Scientist: The site centres on a strand tyrosine that offers a binder both its ring and its backbone. It belongs to a DUF721 domain-containing protein from Gallibacterium, and the binder is a nanobody.

The target sequence is: MSLNDKKQIRNQKTLNVNEILQHSSLSGLLEQHQKRQQFYRNIEQCIPTQFRGQIRIAQYNEEKILFHVANGSVRQALLLQQAQLLRSINTLYPDIKQLEFKVIPTMPLSSAV

The starting nanobody is: EVQLVESGGGVVQPGGSLRLSCAASGFWDWSNSDYWYRQAAGIERELIAAITKAAENDYVDSVKGRFTISRDNSENTMYLQMNSLRAEDTGLYYCARQMFLPWRALYMKSIFTWGQGTLVTVSS

Folding the sequences together gives this model.
């Protein structure tokens, strides 16, 4: 546990996270879904079209996106253009600092969009 | 590292049933909302069911009455019971989870994770 975590704990105790509140509503879940859909559409526009269907967002937070990719060739191609991809993403999401790519050979292929 | 692993997909005839499972790799989840999505060929991912930590749930109209989302906190596993399956239900099914770290609410540090997907095929 870092010193930053201890400082954040004190601030969190003062303001409490609304999404942890006992009476969360189902409309909040739908609103979060809509925000995620817009996020995915925006990220997809940054992905070169030849890789669509072979890459998906596996995990993300405010600073990092972890992608799953179908094979090592896709991973290597995206790593070679990682700086350009990150700059494109940062036009809408300037807090994203890191992209990671993990090969999942059994990844179900989705259709191109 | 958080991982979600779906299982239970397969081939069934129309009218049949399947139960999908989504196992989370064993870490504590301080705040969560769990989801099932599906993706048919040529279509964007569709949210089909959601469940909160308090067990509130909701479904899109196309699956209401046929699908049931549930979770077992003791096994860190979420489920989707699918009954009365139709050809239109064919697709890749993904579970997803949103978590918050309790000490990071002001920082808005949340983690959203997808599973790898499991294929459901409903064919006559």
């Amino acid at each position: 546990m870092s010193l930053n975590d201890k400082k954040q704990i004190r601030n969190q105790k003062t303001l409490n996270v609304n999404e942890i509140l006992q009476h969360s509503s189902l409309s909040g879940l739908l609103e979060q879904h809509q925000k995620r859909q817009q996020f995915y559409r925006n990220i997809e526009q940054c992905i070169p079209t030849q890789f669509r269907g072979q890459i998906r967002i596996a995990q993300y937070n405010e600073e990092k996106i972890l992608f799953h990719v179908a094979n090592g060739s896709v991973r290597q191609a995206l790593l070679l253009q990682q700086a350009q991809l990150l700059r494109s993403i940062n036009t809408l999401y300037p807090d994203i600092k890191q992209l990671e790519f993990k090969v999942i050979p059994t990844m179900p292929l989705s259709s191109a969009v | 590292e958080v991982q979600l692993v779906e299982s239970g997909g397969g081939v069934v005839q129309p009218g049949g049933s399947l139960r999908l499972s989504c196992a989370a790799s064993g870490f504590w989840d301080w705040s969560n909302s769990d989801y099932w999505y599906r993706q048919a060929a040529g279509i964007e991912r569709e949210l089909i069911a959601a469940i909160t930590k308090a067990a509130e749930n909701d479904y899109v109209d196309s699956v209401k009455g046929r699908f049931t989302i549930s979770r077992d906190n003791s096994e860190n596993t979420m489920y989707l019971q699918m009954n009365s399956l139709r050809a239109e239900d064919t697709g890749l099914y993904y579970c997803a989870r949103q978590m918050f770290l309790p000490w990071r609410a002001l920082y808005m540090k949340s983690i959203f994770t997808w599973g790898q997907g499991t294929l459901v095929t409903v064919s006559s």

Colleague: All structures and outcomes here are computed, and none has been tested experimentally. Numbering runs sequentially along each chain, without an antibody scheme. That tyrosine is target Tyr60. The end of the nanobody's CDR3 lies along its strand, while the framework and CDR2 meet a helical stretch.

Scientist: Binder Phe100 in CDR3 has no steady partner, while Phe112 rests against target Arg36 and Tyr60, pairing with the latter's backbone. Would Phe100Ala plus Phe112Tyr disrupt predicted binding?

Colleague: Yes, predicted binding suffers, so the start remains the running best. The variant has no reliable pose, and neither swap can be blamed alone.

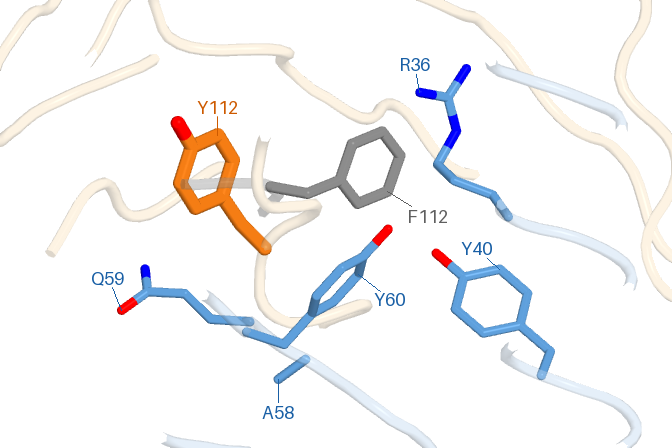
Phe112Tyr is overlaid on the earlier pose near target Arg36 and Tyr60, with the old side chain gray, the new orange and target residues blue. Each close-up shows one of several predicted models, with close polar atoms joined by dashes; the text follows the consensus of the predictions, so the two can differ.

Scientist: In CDR3, Arg104 grazes target Gln8 and Met108 has no lasting contact. Is Arg104Asp with Met108Leu a stronger predicted binder?

Colleague: No, it is predicted weaker, and both are dropped. Its placement is too uncertain to show why.

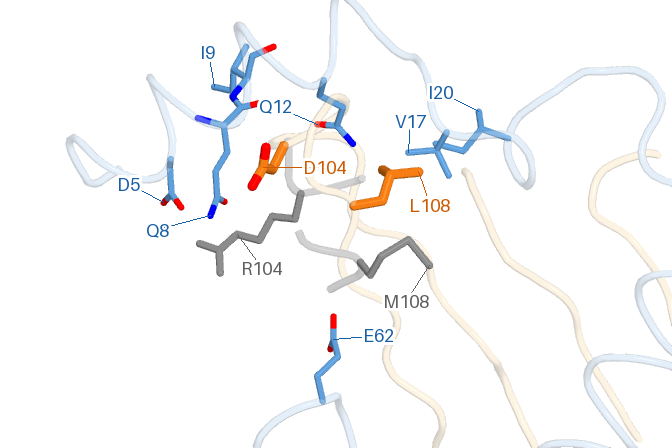
Arg104Asp and Met108Leu are overlaid on the earlier pose near target Gln8 and Glu62.

Scientist: Binder Thr113 lies against target Gln59 and hydrogen-bonds to it. How does Thr113His fare?

Colleague: It fares worse in prediction, with no dependable pose. Threonine stays, perhaps because a ring cannot reproduce its short-range bond.

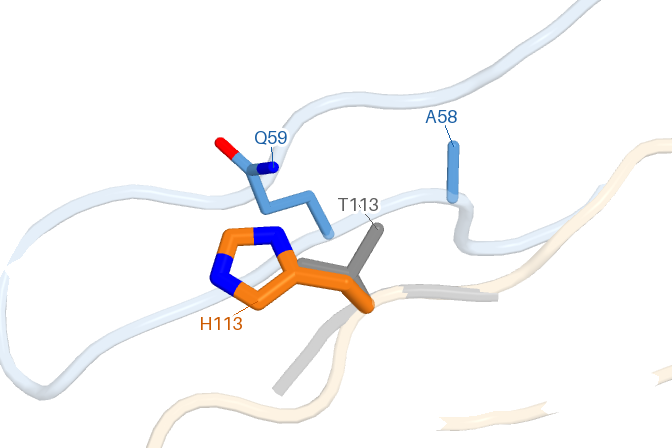
Thr113His is overlaid on the earlier pose beside target Ala58 and Gln59.

Scientist: Neither Ser31 in CDR1 nor Phe100 in CDR3 steadily touches the target. Would Ser31Lys with Phe100Ser disrupt predicted binding?

Colleague: No, predicted binding improves, and both carry forward. Neither new residue makes steady contact, but the pose shifts. Binder Glu44 gains a hydrogen bond to target Gln37, while framework contacts with target Arg56 and Ala58 are lost. The contacts don't explain the gain.

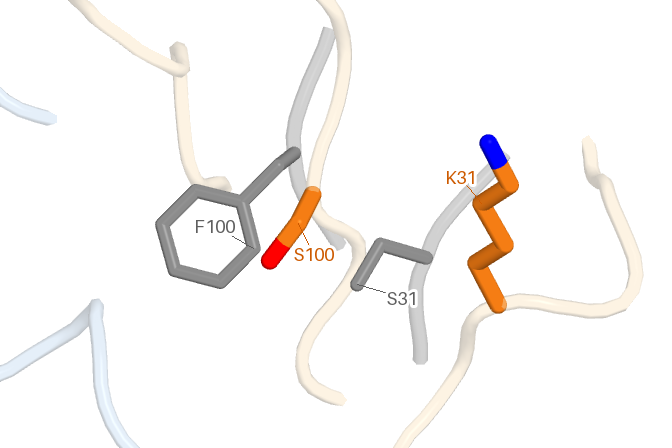
Ser31Lys and Phe100Ser are shown with the old binder overlaid on the new pose.

Scientist: Asp58 in CDR2 leans on target Leu26. Is Asp58Val predicted to bind more strongly?

Colleague: Yes, stronger in the model, making it the running best. Valine reaches target Leu26 and Leu29, a greasy patch that probably suits it better than a charge. The pose shifts again, and among other changes binder Glu56 gains a hydrogen bond to target Ser25, while binder Ser110 loses its backbone bond to target Glu62.

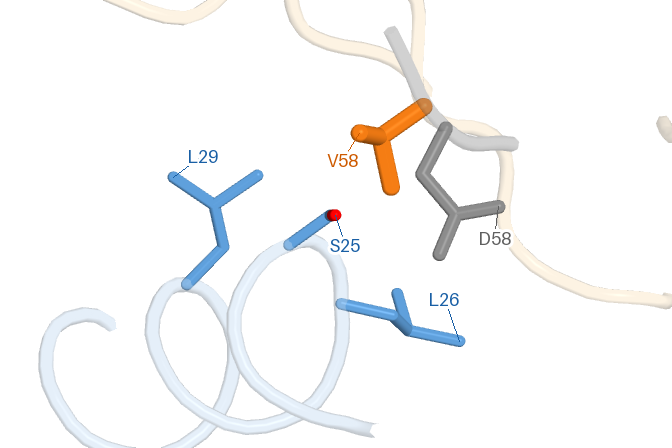
Asp58Val is shown beside target Ser25, Leu26 and Leu29.

Scientist: Ile111 in CDR3 sits against target Gln59. How does Ile111Leu compare with the running best?

Colleague: It is predicted to fare worse, so isoleucine stays. Leucine still meets target Gln59, and the framework adds contacts with target Gln37, so the loss is unexplained. Possibly isoleucine's beta branching better suits an extended backbone.

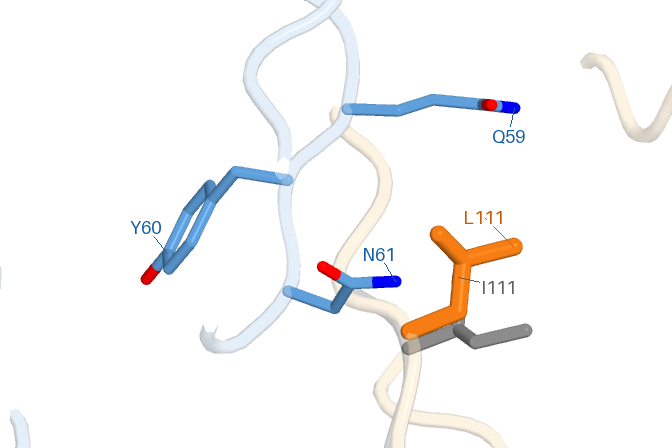
Ile111Leu is shown beside target Gln59, Tyr60 and Asn61.

Scientist: Trp103 in CDR3 rests on target Glu63. Would Trp103Lys disrupt modelled binding?

Colleague: No, it enhances modelled binding and is kept. Lysine finds no steady partner, though a positive charge may suit this acidic neighbourhood better than a large ring.

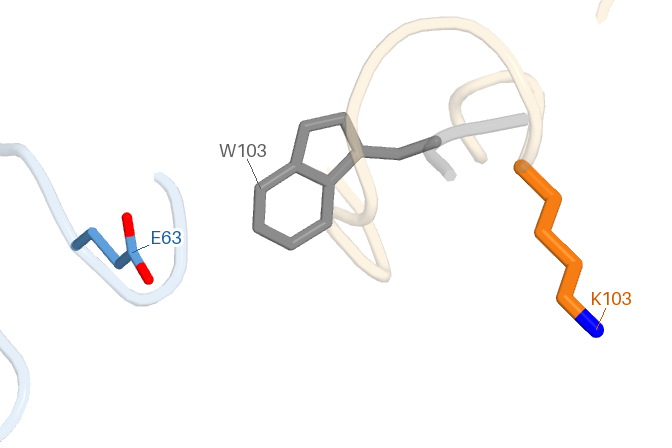
Trp103Lys is shown with target Glu63.

Scientist: Glu56 in CDR2 hydrogen-bonds to target Ser25. Is Glu56Leu a stronger predicted binder?

Colleague: No, it is predicted about equivalent, so glutamate stays. Leucine only brushes target Leu21, Gln22 and Ser25, suggesting that the hydrogen bond contributes little.

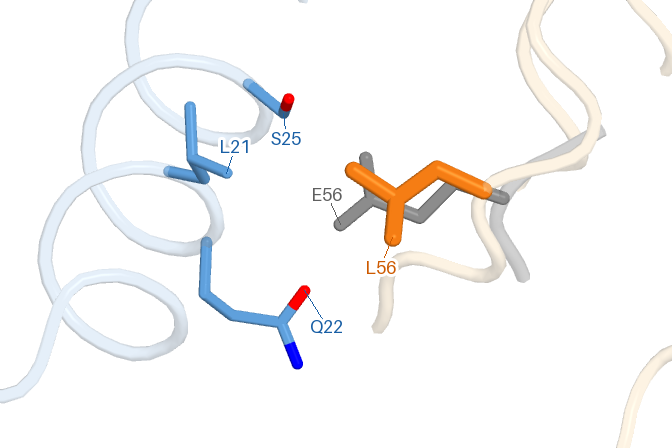
Glu56Leu is shown near target Leu21, Gln22 and Ser25.

Scientist: Tyr35 in CDR1 now lies against target Leu29. How does Tyr35Trp fare?

Colleague: Worse in prediction, and it is dropped. Tryptophan touches target Leu29, Gln32 and Arg36, but despite that wider reach it may fit the space less well.

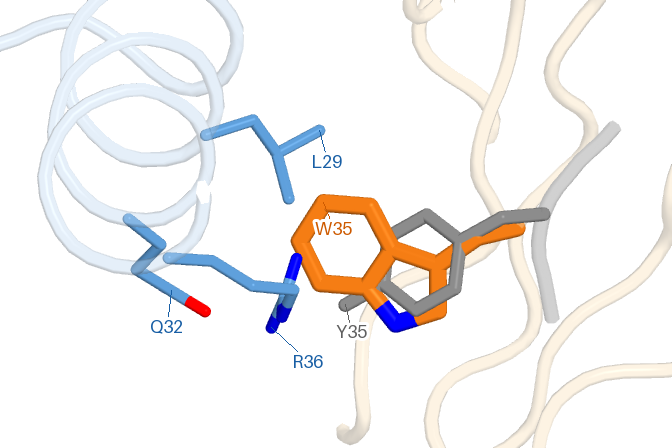
Tyr35Trp is shown beside target Leu29, Gln32 and Arg36.

Scientist: Binder Arg104 now has no steady contact. Would Arg104Asp alone disrupt predicted binding?

Colleague: No, predicted binding looks undisturbed, and the running best stands. Aspartate also lacks a partner, and binder Leu92 loses touch with target Pro108. This casts suspicion on Met108Leu in the earlier pair, although the background has changed.

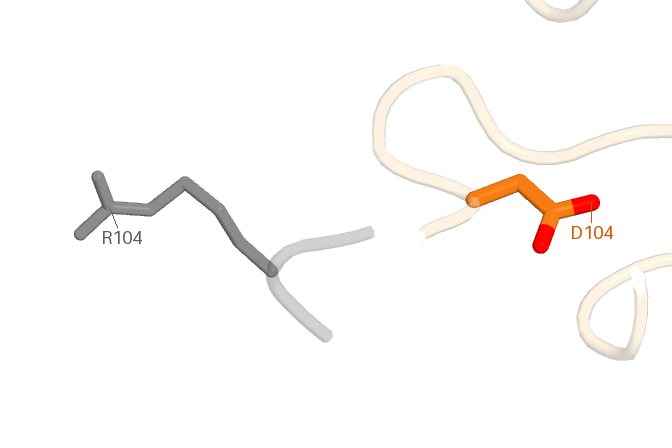
Arg104Asp is shown with the old binder overlaid on the new pose.

Scientist: Ser110 in CDR3 skims target Tyr60 and Asn61. Is Ser110Asp expected to bind more strongly?

Colleague: No, about equally in the model, so serine stays. Aspartate skims the same residues plus target Glu62, probably too lightly to matter.

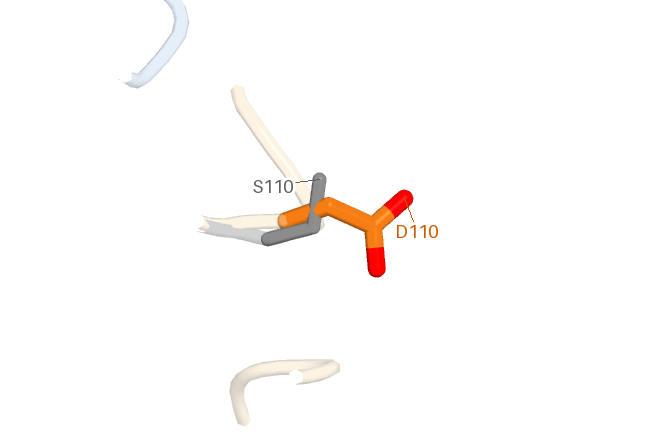
Ser110Asp is shown in close-up.

Scientist: How does Tyr35Asn fare, replacing the binder ring that meets target Leu29?

Colleague: It is predicted to fare worse, so tyrosine remains. Asparagine hardly reaches that leucine. With both larger and smaller replacements losing, tyrosine's size seems well matched.

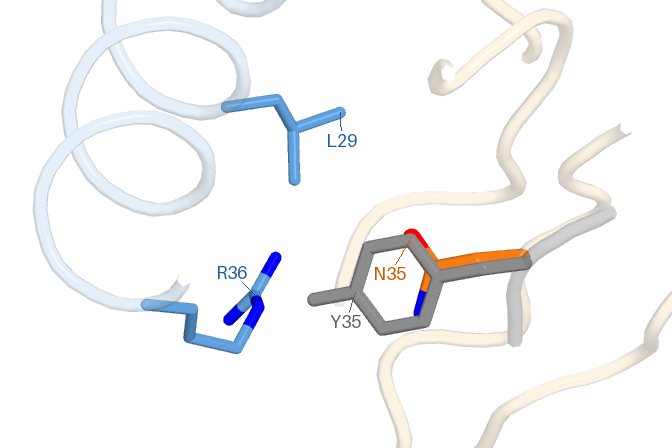
Tyr35Asn is shown near target Leu29 and Arg36.

Scientist: Binder Val58 touches target Leu26 and Leu29. Would Val58Phe disrupt predicted binding?

Colleague: No, it enhances predicted binding and becomes the running best. The ring keeps both contacts and adds target Leu30, probably burying more of the hydrophobic patch.

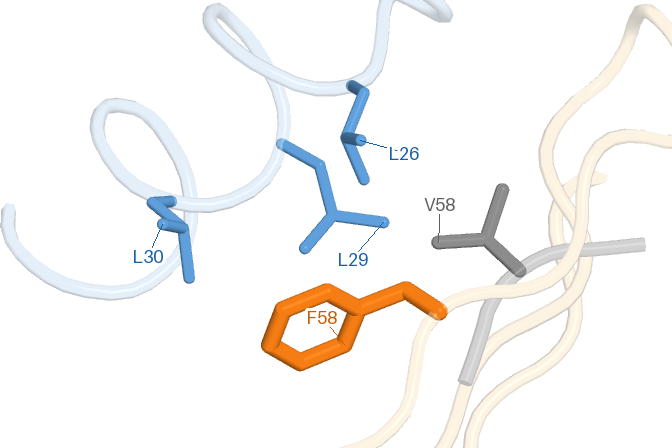
Val58Phe is shown with target Leu26, Leu29 and Leu30.

Scientist: Binder Phe58 covers those leucines, and Tyr107 in CDR3 grazes target Glu63. Is Phe58Asp with Tyr107Trp a stronger predicted binder?

Colleague: No, it is predicted far weaker, and neither is kept. Aspartate touches only target Leu26, and tryptophan has no steady partner. Uncovering the leucines is a likely cause, given the other swaps at that position, but tryptophan may contribute.

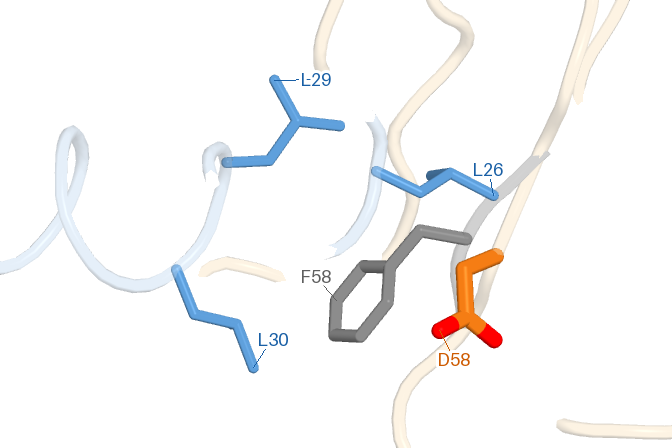
Phe58Asp is shown with target Leu26, Leu29 and Leu30.

Scientist: Binder Phe112 nestles against target Arg36 and Tyr60, with a backbone hydrogen bond to that tyrosine. How does Phe112Pro fare?

Colleague: Far worse in prediction, with no trustworthy pose, so phenylalanine stays. Proline lacks both the aromatic ring and a backbone NH, so it probably spoils packing and strand pairing together.

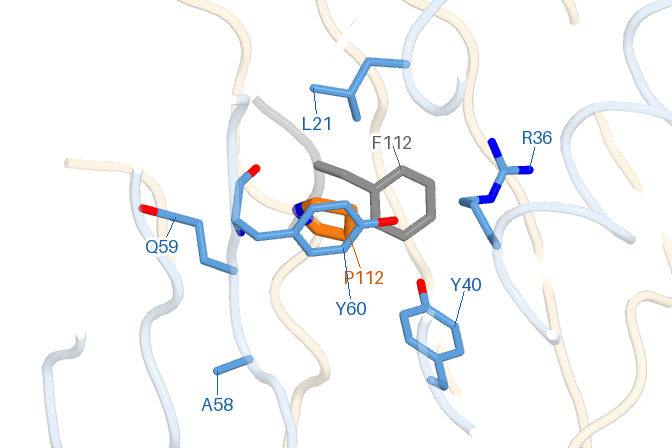
Phe112Pro is overlaid on the earlier pose near target Arg36, Tyr40 and Tyr60.

Scientist: In CDR3, Tyr107 just brushes target Glu63, and Met108 does the same to target Glu62. Would Tyr107Arg with Met108Ile disrupt modelled binding?

Colleague: No, modelled binding improves, and both carry forward. Arginine lies along target Glu63 and forms salt bridges with it and target Asp95. Isoleucine settles against target Asn61 and Glu63. Charge pairing and closer packing may both help, but their shares can't be separated.

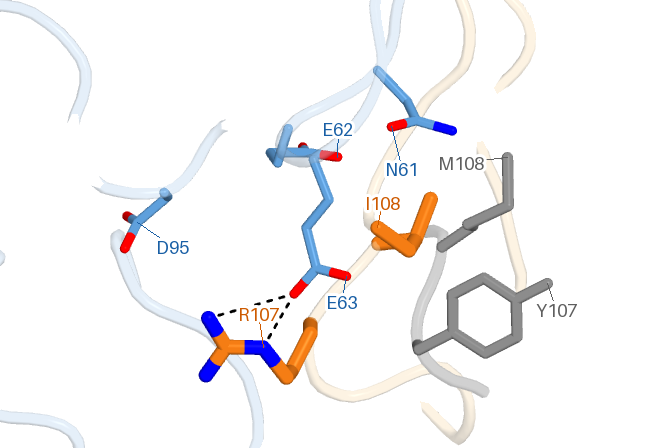
Tyr107Arg and Met108Ile are shown near target Asn61, Glu63 and Asp95, with the old binder overlaid on the new pose.

Scientist: Binder Ile111 still rests on target Gln59. Is Ile111His a stronger predicted binder?

Colleague: No, it is predicted far weaker and is dropped. Histidine instead contacts target Asn61 and hydrogen-bonds to it. Binder Arg107 and Ile108 lose their packing against target Glu63, as does binder Tyr94 against target Arg56. The new bond seems not to repay that disturbance.

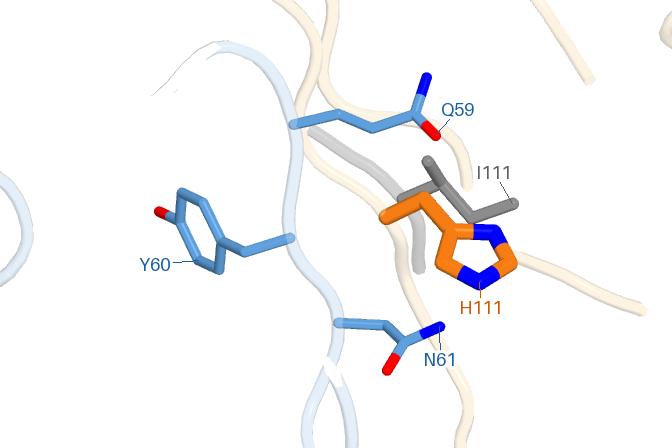
Ile111His is shown beside target Gln59, Tyr60 and Asn61.

Scientist: Which variant is best overall?

Colleague: The one carrying Ser31Lys, Asp58Phe, Phe100Ser, Trp103Lys, Tyr107Arg and Met108Ile. It is predicted to be far better than the start, with a confidently modelled interface.

Its sequence is: EVQLVESGGGVVQPGGSLRLSCAASGFWDWKNSDYWYRQAAGIERELIAAITKAAENFYVDSVKGRFTISRDNSENTMYLQMNSLRAEDTGLYYCARQMSLPKRALRIKSIFTWGQGTLVTVSS

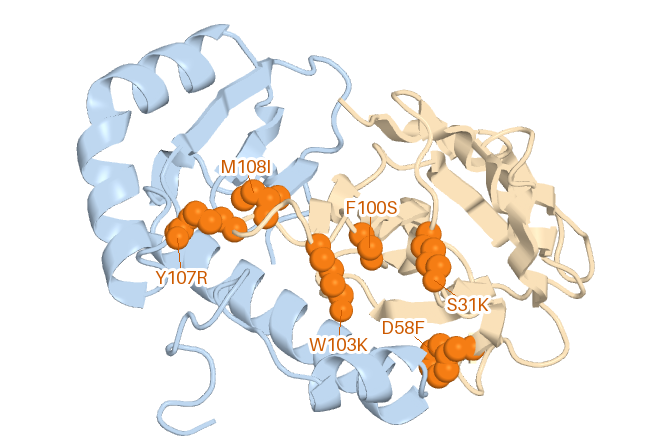
The final complex shows the target in pale blue and the binder in pale orange, with side chains that differ from the start as orange spheres.

Scientist: So what does this target want from a binder?

Colleague: The predictions favor backbone pairing along its strand, with binder Phe112 bonded to target Tyr60 and binder Trp114 to target Ala58. Alongside, they favor beta-branched Ile111 and Thr113 on the binder, facing target Gln59. Framework Tyr37 and Leu47 meet target His33, though neither they nor Trp114 are varied here.

They also favor a large hydrophobic side chain at binder position 58, covering target Leu26, Leu29 and Leu30, and tyrosine at binder position 35. Near target Glu63 and Asp95, they prefer binder Arg107 together with Ile108, and lysine over tryptophan at binder position 103.

On the binder, they argue against aspartate at 58, proline at 112, histidine at 111 or 113, leucine at 111, and tryptophan or asparagine at 35.